# A helical minibinder against a bacterial YecA family protein

The target is a bacterial YecA family protein, possibly a single domain of it. Its binding site is a largely helical surface, with a hydrophobic middle bordered by many acidic side chains.

Target sequence: MLTTDQMPDYQRLEKLLGTMSADMGASELHGVISGLICAGSAEAPVDWIAAFIEAWPEGDLLAQETREMIGQLYYAARHQITQEELTFMPLLPEDDEAISTRAKALSEWCEGYLYGLGLAGVTEQMLSGDSKEAIQDLAHFTRLDYDQLESGEATEVAYVELQEFLKVVTLLMWEELFEIRGESNADE

The 67-residue minibinder meets this site with two helices.

Starting sequence: SRLEKILKSLADLIERTEEAINEFEKNQDKGDKDSQLMDLLKFVLERLKNLYDEYLPIYIERVISSN

Modelled complex:
């Protein structure tokens, strides 16, 4: 009974997505799902996932494992974004990966998140001024040159601060976009 | 409340980001690559402060409204 939300293993999901010839990796996928949760209808992330995996062969054990990991990803993201406790974090490579690899994955997460918001119909006119600027920051992060990053304490600190920034932006977007989602939150 | 926890997280993150910037400035004799990381942290700090300033009044209004 002492289970917590757990994200799927990053490295395994990344490998399986590659095996399935998916168009995006684990970090970008988590971004898309998170944006859809923040701004879409209750069905939007599930419907999108169904389309994303539709072409994968039935009876293939790797395809089945990948579908199950994406389901786990969705459940973890939904729970972490909507619950009282602040446990949400972007799904990113492990800390022992090269800083350039981790930063690129963070950029891909941002691309996915913005794409998910767009699928849900979010426009800049729907956002407060500071939320609009935060979203523009995420777009800026996708354009940074990560190949020149060197390992070091300063770079590691900046990476951590960016992760925390993405966490806070995601949680605040969920709070702000409540009415756009069109959900009944008064399930009396 | 969740918003209260988010505001506390924002305040903590602002403080940590300020400390990181201060440490960079104390040890600054470096070239442009340290400048890019410094600019990034300052960019994030400004946004965090603006988000905090936006949501603090919203939280206070919710507290007042709930008694």
């Amino acid at each position: 009974m002492l289970t917590t939300d757990q994200m799927p293993d990053y490295q395994r999901l990344e490998k399986l997505l590659g095996t399935m010839s998916a168009d995006m990796g684990a970090s970008e996928l988590h971004g898309v799902i998170s944006g859809l949760i923040c701004a879409g209808s209750a069905e939007a992330p599930v419907d999108w996932i169904a389309a994303f995996i539709e072409a994968w062969p039935e009876g293939d054990l790797l395809a089945q494992e990948t579908r199950e990991m994406i389901g786990q990803l969705y459940y973890a993201a939904r729970h972490q974004i909507t619950q009282e406790e602040l446990t949400f974090m972007p799904l990113l490579p492990e800390d022992d990966e090269a800083i350039s690899t981790r930063a690129k994955a963070l950029s891909e997460w941002c691309e996915g998140y913005l794409y998910g918001l767009g699928l849900a119909g979010v426009t800049e006119q729907m956002l407060s001024g500071d939320s609009k600027e935060a979203i523009q920051d995420l777009a800026h992060f996708t354009r940074l040159d990560y190949d020149q990053l060197e390992s070091g304490e300063a770079t590691e600190v900046a990476y951590v601060e960016l992760q925390e920034f993405l966490k806070v932006v995601t949680l605040l977007m969920w709070e702000e976009l409540f009415e756009i989602r069109g959900e009944s939150n008064a399930d009396e | 409340s969740r918003l209260e926890k988010i505001l506390k997280s924002l305040a903590d993150l602002i403080e940590r980001t300020e400390e990181a910037i201060n440490e960079f400035e104390k040890n600054q004799d470096k070239g442009d690559k340290d400048s890019q990381l410094m600019d990034l942290l300052k960019f994030v700090l400004e946004r965090l402060k603006n988000l905090y300033d936006e949501y603090l009044p919203i939280y206070i209004e919710r507290v007042i409204s709930s008694n």

All structures and all changes in binding described here come from computation, and none has been checked by experiment. Each step modifies the best design so far. Residues numbered up to 67 are the binder's, and all higher numbers are the target's.

## The acidic rim and the hydrophobic middle

Step 1, Thr17→His + Gln36→Tyr + Glu54→Thr, is predicted to weaken binding. His17 keeps the hydrogen bond to target Glu161, and Tyr36 adds one to the Asp145 backbone. Thr54 removes a charge close to Asp130 and Glu176, and bonds to Asp130 instead of Ser128. These reasonable-looking contacts do not explain the result.

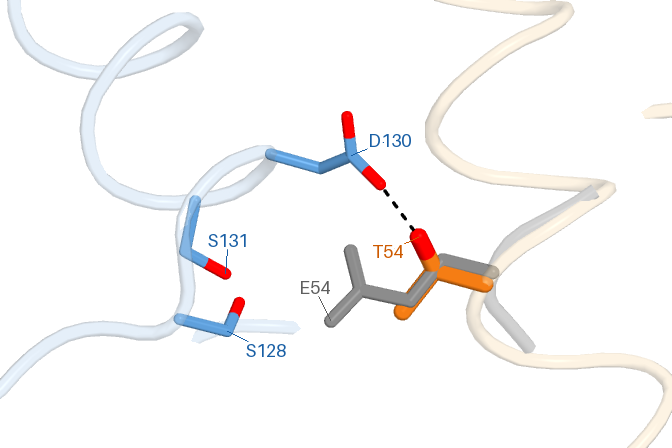
Glu54→Thr beside target Ser128, Asp130 and Ser131, with the old side chain gray, the new one orange and target residues blue. Only one of the repeated predictions is pictured each time, with dashes for its possible hydrogen bonds; the text counts only contacts that most of the models share.

In step 2, Arg2→Glu + Lys5→Tyr + Ala20→Gly gives a far poorer predicted binder. Originally, Arg2 hydrogen-bonds to the target backbone at Ile81 and Gln83 and pairs with Glu175, while Lys5 pairs with Glu84 and Glu85. The variant cannot be placed reliably, so its contacts are unknown. Removing two positive charges and adding a negative one probably suits this acidic patch badly.

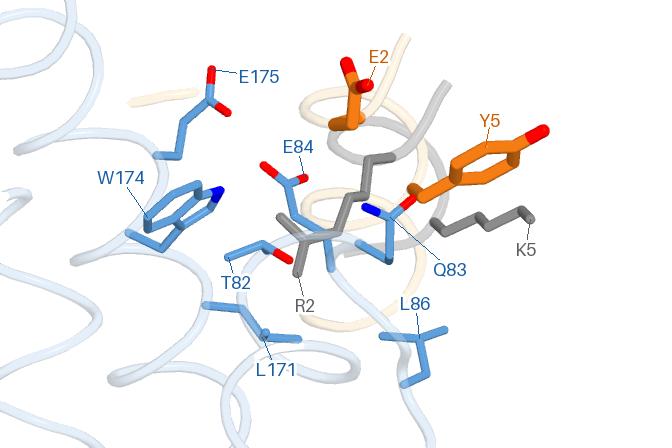
Arg2→Glu + Lys5→Tyr, with target Gln83, Glu84, Leu86 and Glu175.

With Leu10→Phe + Leu41→Gln in step 3, the modelled interface deteriorates sharply. Phe10 retains target Val168 and reaches Leu172, while Gln41 stays against Ala158 but loses Glu161. The ring may be too bulky, or the polar amide costly to bury.

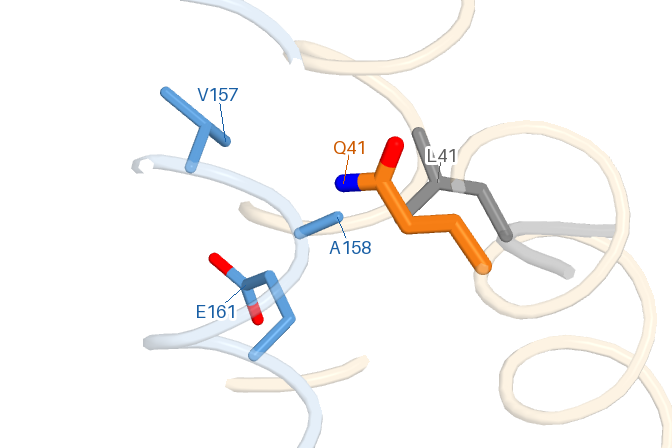
Leu41→Gln, with target Val157, Ala158 and Glu161.

## The Glu84 loop and the Asp137 patch

Step 4, Arg2→His + Thr17→Lys, is expected to give a much weaker binder. His2 keeps the bond to the target's Ile81 backbone but loses Gln83, and its link to Glu175 becomes a simple hydrogen bond. Lys17 gains a salt bridge to Glu161, which may not make up for a shorter, mostly neutral residue at position 2.

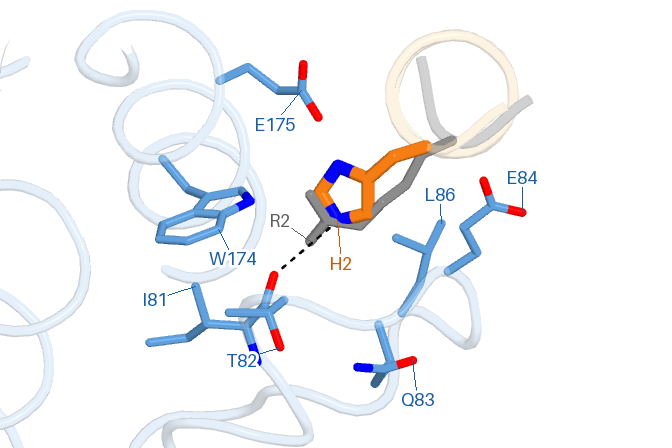
Arg2→His, with target Ile81, Gln83, Glu84 and Glu175.

Arg2→Leu + Arg16→Ala, step 5, is predicted to diminish binding. Leucine's side chain offers neither charge nor hydrogen bonds and only grazes the target, and binder Lys5 loses its salt bridge to Glu84. Arg16 has little contact to give up, so position 2 is the likelier cause.

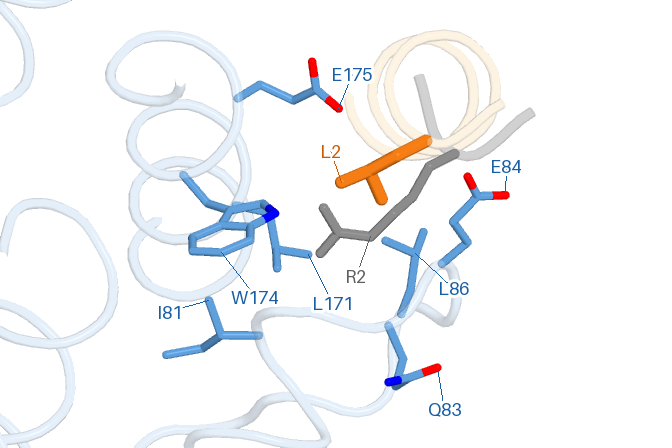
Arg2→Leu, with target Glu84, Leu86, Leu171, Trp174 and Glu175.

Step 6 combines Ser1→Tyr + Arg2→Asn + Glu54→Lys, and the modelled interface deteriorates greatly. Tyr1 rests on target Glu175 and Lys54 pairs with Glu176, but Asn2 retains only its backbone bond to Glu84. Binder Lys5 also loses both salt bridges, suggesting that the hold on this loop matters more than the additions.

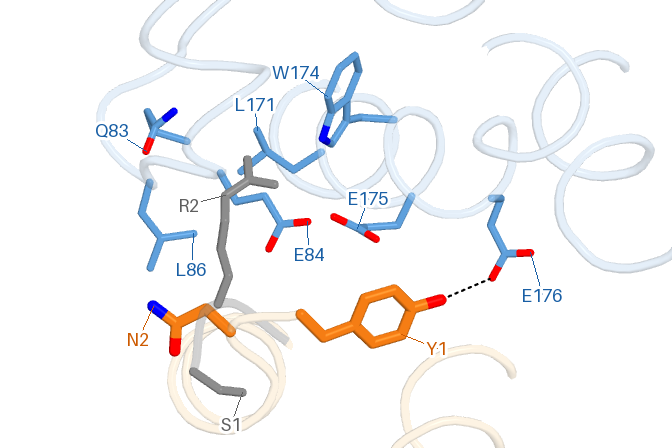
Ser1→Tyr + Arg2→Asn, with target Gln83, Glu84 and Glu175.

In step 7, Leu41→Met + Arg47→Tyr is predicted to weaken binding severely. Met41 touches the same residues as leucine. Tyr47 preserves much of arginine's packing and bonds to the target's Asp130 backbone, but the salt bridges to Glu133 and Asp137 vanish, which is probably the main cost.

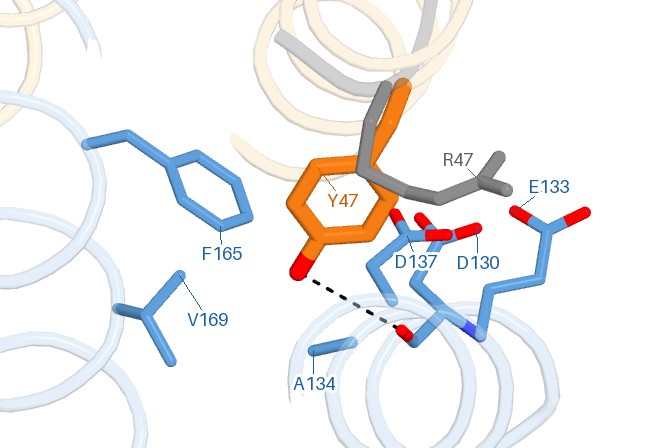
Arg47→Tyr, with target Asp130, Glu133, Asp137 and Phe165.

Step 8, Ile6→Val + Leu13→Ile, leaves predicted binding about level, so the starting design stays. Val6 still sits against target Leu86, Leu171 and Leu172, and Ile13 against Glu164. Although binder Arg2 shifts toward Leu171 and Trp174, these similar aliphatic side chains appear tolerated.

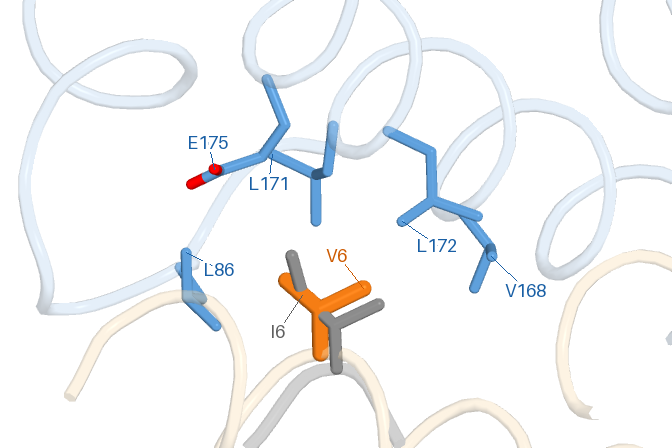
Ile6→Val, with target Leu86, Leu171 and Leu172.

Arg2→Lys + Ser9→Tyr, step 9, is predicted to boost binding and becomes the best design so far. Lys2 lacks the salt bridge to target Glu175 but keeps a positive charge and the bonds to the Ile81 and Gln83 backbone. Where serine makes scant contact, Tyr9 lies across Leu86, Lys167 and Val168 and hydrogen-bonds to Glu164. Either replacement could supply the gain.

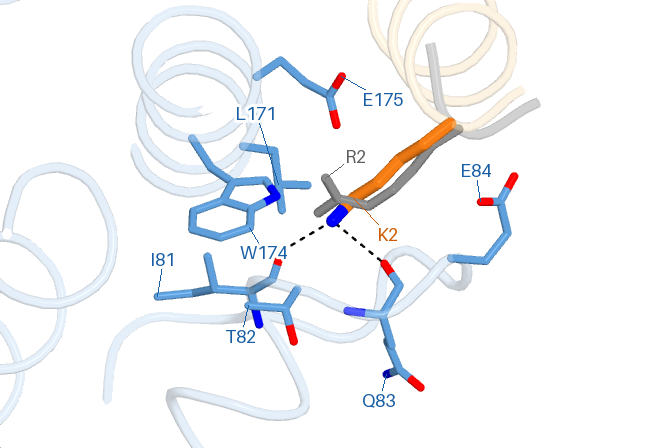
Arg2→Lys, with target Ile81, Gln83, Glu84 and Glu175.

In step 10, Leu3→Ala + Tyr9→Ala + Phe43→Leu makes little difference to predicted binding and is not kept. Leu3 is peripheral, and Leu43 meets target Asp137 as phenylalanine does. Ala9 gives up nearly all of tyrosine's contacts, which cautions against crediting the previous gain to that ring alone.

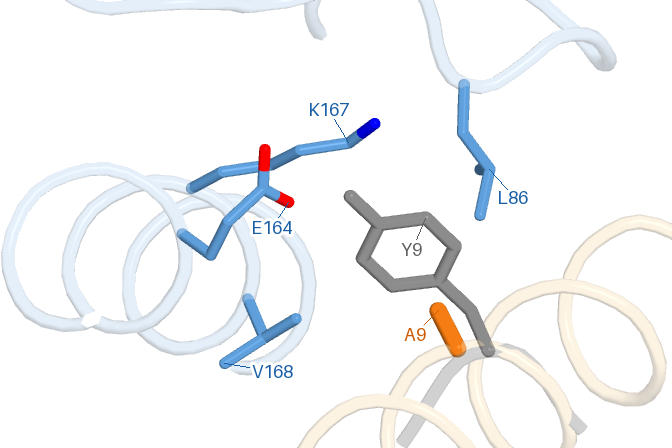
Tyr9→Ala, with target Leu86, Glu164, Lys167 and Val168.

Step 11, Leu3→Tyr + Arg47→His, yields a much poorer predicted binder. Tyr3 adds contact with target Glu175. His47 hydrogen-bonds to Asp137 and touches Phe165 but forms neither of arginine's salt bridges. Together with step 7, this suggests that position 47 needs a long, positive side chain.

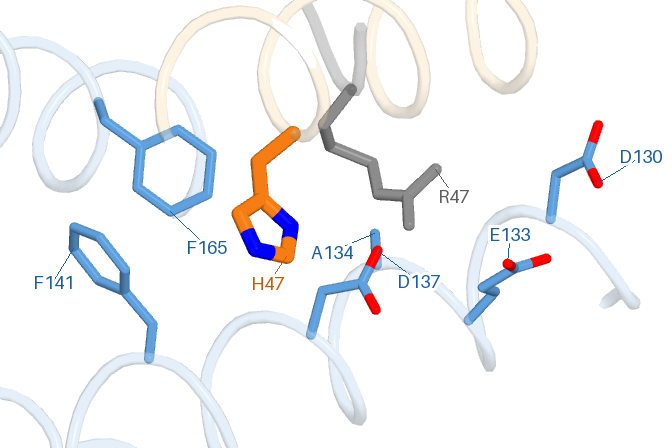
Arg47→His, with target Glu133, Asp137 and Phe165.

## The His140 patch and the Leu86 surface

With Thr17→Ser + Leu40→Glu in step 12, the modelled interface improves, and both replacements are carried forward. Glu40 keeps leucine's contacts with target Phe141, Leu144 and Leu162 and adds a hydrogen bond to His140, plausibly packing with its stem and bonding with its tip. Ser17 gives up the bond to Glu161, which now pairs with binder Arg16. The two contributions cannot be separated.

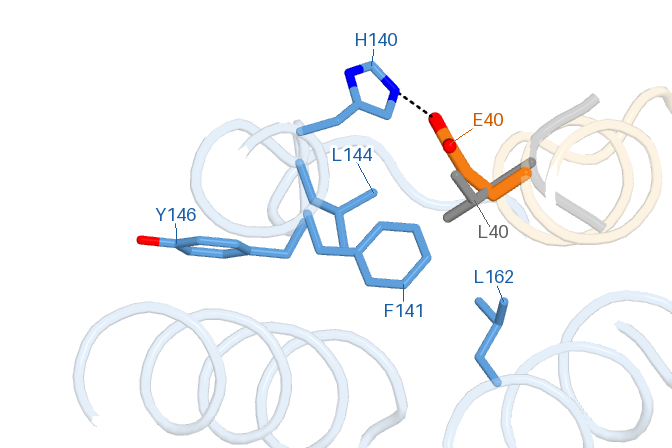
Leu40→Glu, with target His140, Phe141, Leu144 and Leu162.

Step 13, Ser1→Asp + Lys5→Arg, is expected to bind about equally well and is set aside. Arg5 reproduces lysine's salt bridges to target Glu84 and Glu85, so either positive residue seems to serve. Asp1 adds a backbone hydrogen bond to Glu84 without evident benefit.

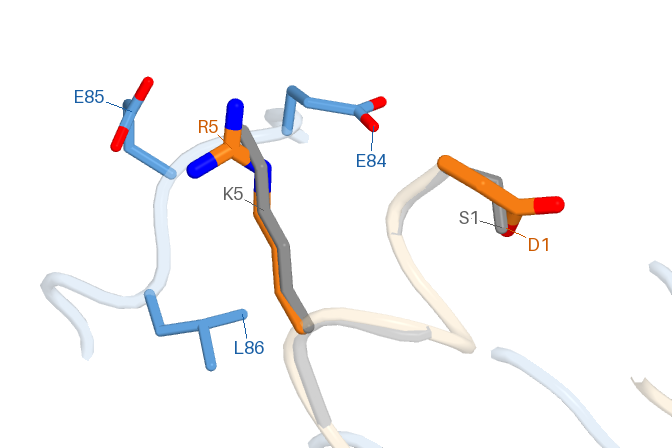
Ser1→Asp + Lys5→Arg, with target Glu84, Glu85 and Leu86.

After Ile6→Val + Tyr9→Asn in step 14, predicted binding is essentially unchanged, and the step 12 design stays. Val6 again keeps isoleucine's partners. Asn9 touches target Leu86 but loses Glu164, Lys167 and Val168, another sign that tyrosine may be dispensable.

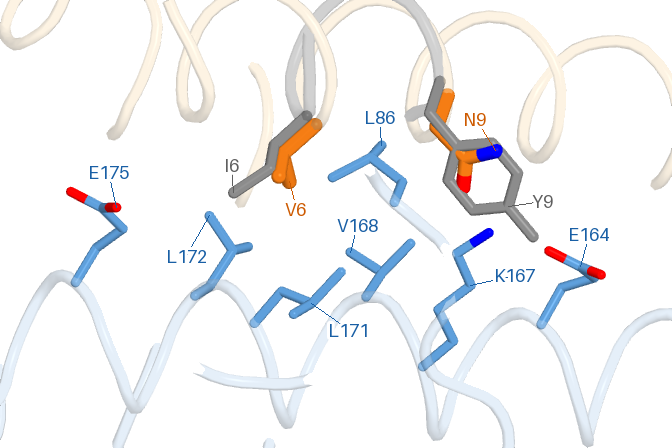
Ile6→Val + Tyr9→Asn, with target Leu86, Glu164, Val168 and Leu172.

## Along the target helix from Ala154 to Glu179

Step 15, Ala20→Asp + Phe43→Asn + Tyr55→Trp, is predicted to strengthen binding and becomes the best design so far. Trp55 keeps target Leu172 and trades hydrogen bonds to Ser131 and Glu176 for packing against Glu175 and Glu176. Asp20 meets Val157 and Glu161 despite the latter's like charge, while Asn43 makes no lasting contact. The broader indole ring may help, but no replacement is tested alone.

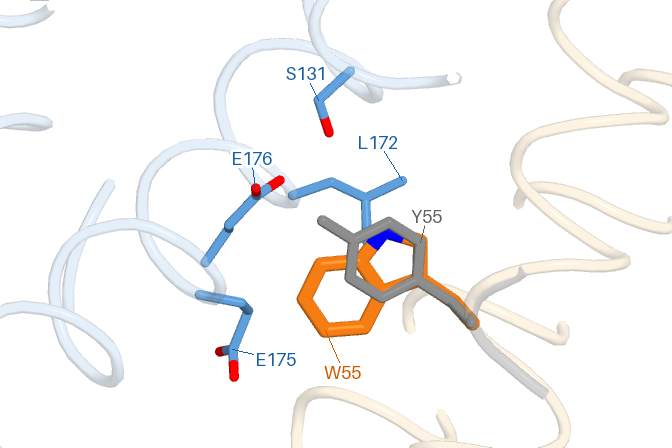
Tyr55→Trp, with target Ser131, Leu172, Glu175 and Glu176.

In step 16, Leu13→Arg + Leu37→Phe is predicted to diminish binding greatly. Arg13 pairs with target Glu161, but binder Arg16 loses its salt bridge to Glu164. Phe37 keeps Tyr146, Leu149 and Thr155 while exchanging Tyr159 and Leu162 for Ala158, perhaps because a flat ring fits this hydrophobic cluster less well than leucine.

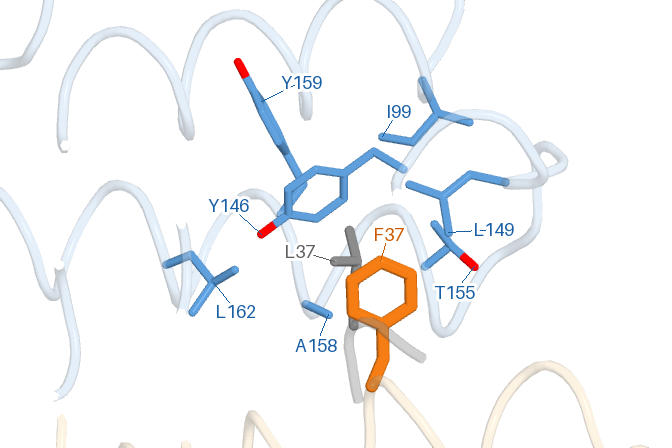
Leu37→Phe, with target Tyr146, Leu149, Tyr159 and Leu162.

Leu3→Tyr + Leu10→Phe, step 17, is expected to make a far weaker binder. Tyr3 only brushes target Glu175, Phe10 again touches Val168 and Leu172, and binder Lys2 loses its backbone bond to Glu84. Both variants containing Phe10 fare badly, which points to crowding without proving it.

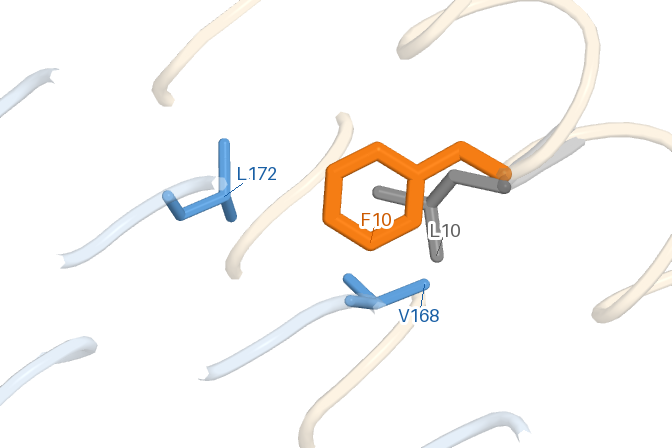
Leu10→Phe, with target Val168 and Leu172.

## The whole interface

The best design overall comes from step 15 and is a far better predicted binder than the start. It carries Arg2→Lys + Ser9→Tyr + Thr17→Ser + Ala20→Asp + Leu40→Glu + Phe43→Asn + Tyr55→Trp.

Final sequence: SKLEKILKYLADLIERSEEDINEFEKNQDKGDKDSQLMDELKNVLERLKNLYDEWLPIYIERVISSN

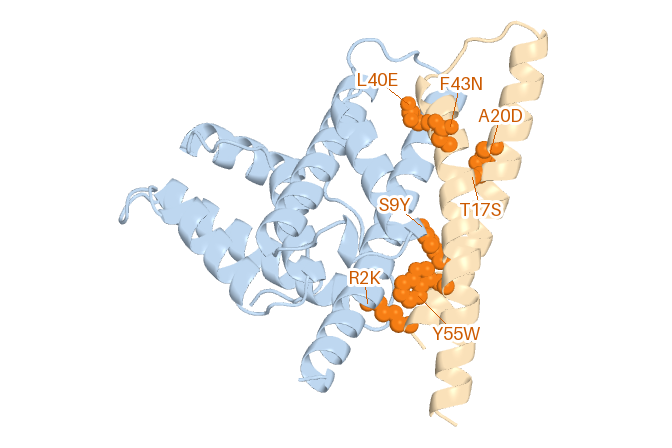
The final complex, with the target pale blue, the binder pale orange and side chains that differ from the start as orange spheres.

The predictions favor long, positive binder side chains at the target's acidic patches: lysine or arginine at positions 2 and 5 by the Glu84 loop, and Arg47 between Glu133 and Asp137. The hydrophobic surface is served by aliphatic residues, with isoleucine or valine at 6, leucine at 10, 37 and 41, and the unvaried Val44, Leu48 and Leu51. Glu40 by target His140 and Trp55 by Leu172 belong to favored combinations, while positions 9 and 43 appear permissive.

The predictions argue against losing the positive charge at 2 or 47, placing phenylalanine at 10 or 37, and putting glutamine at 41 or arginine at 13. Each of these warnings is inferred from replacements made in combination.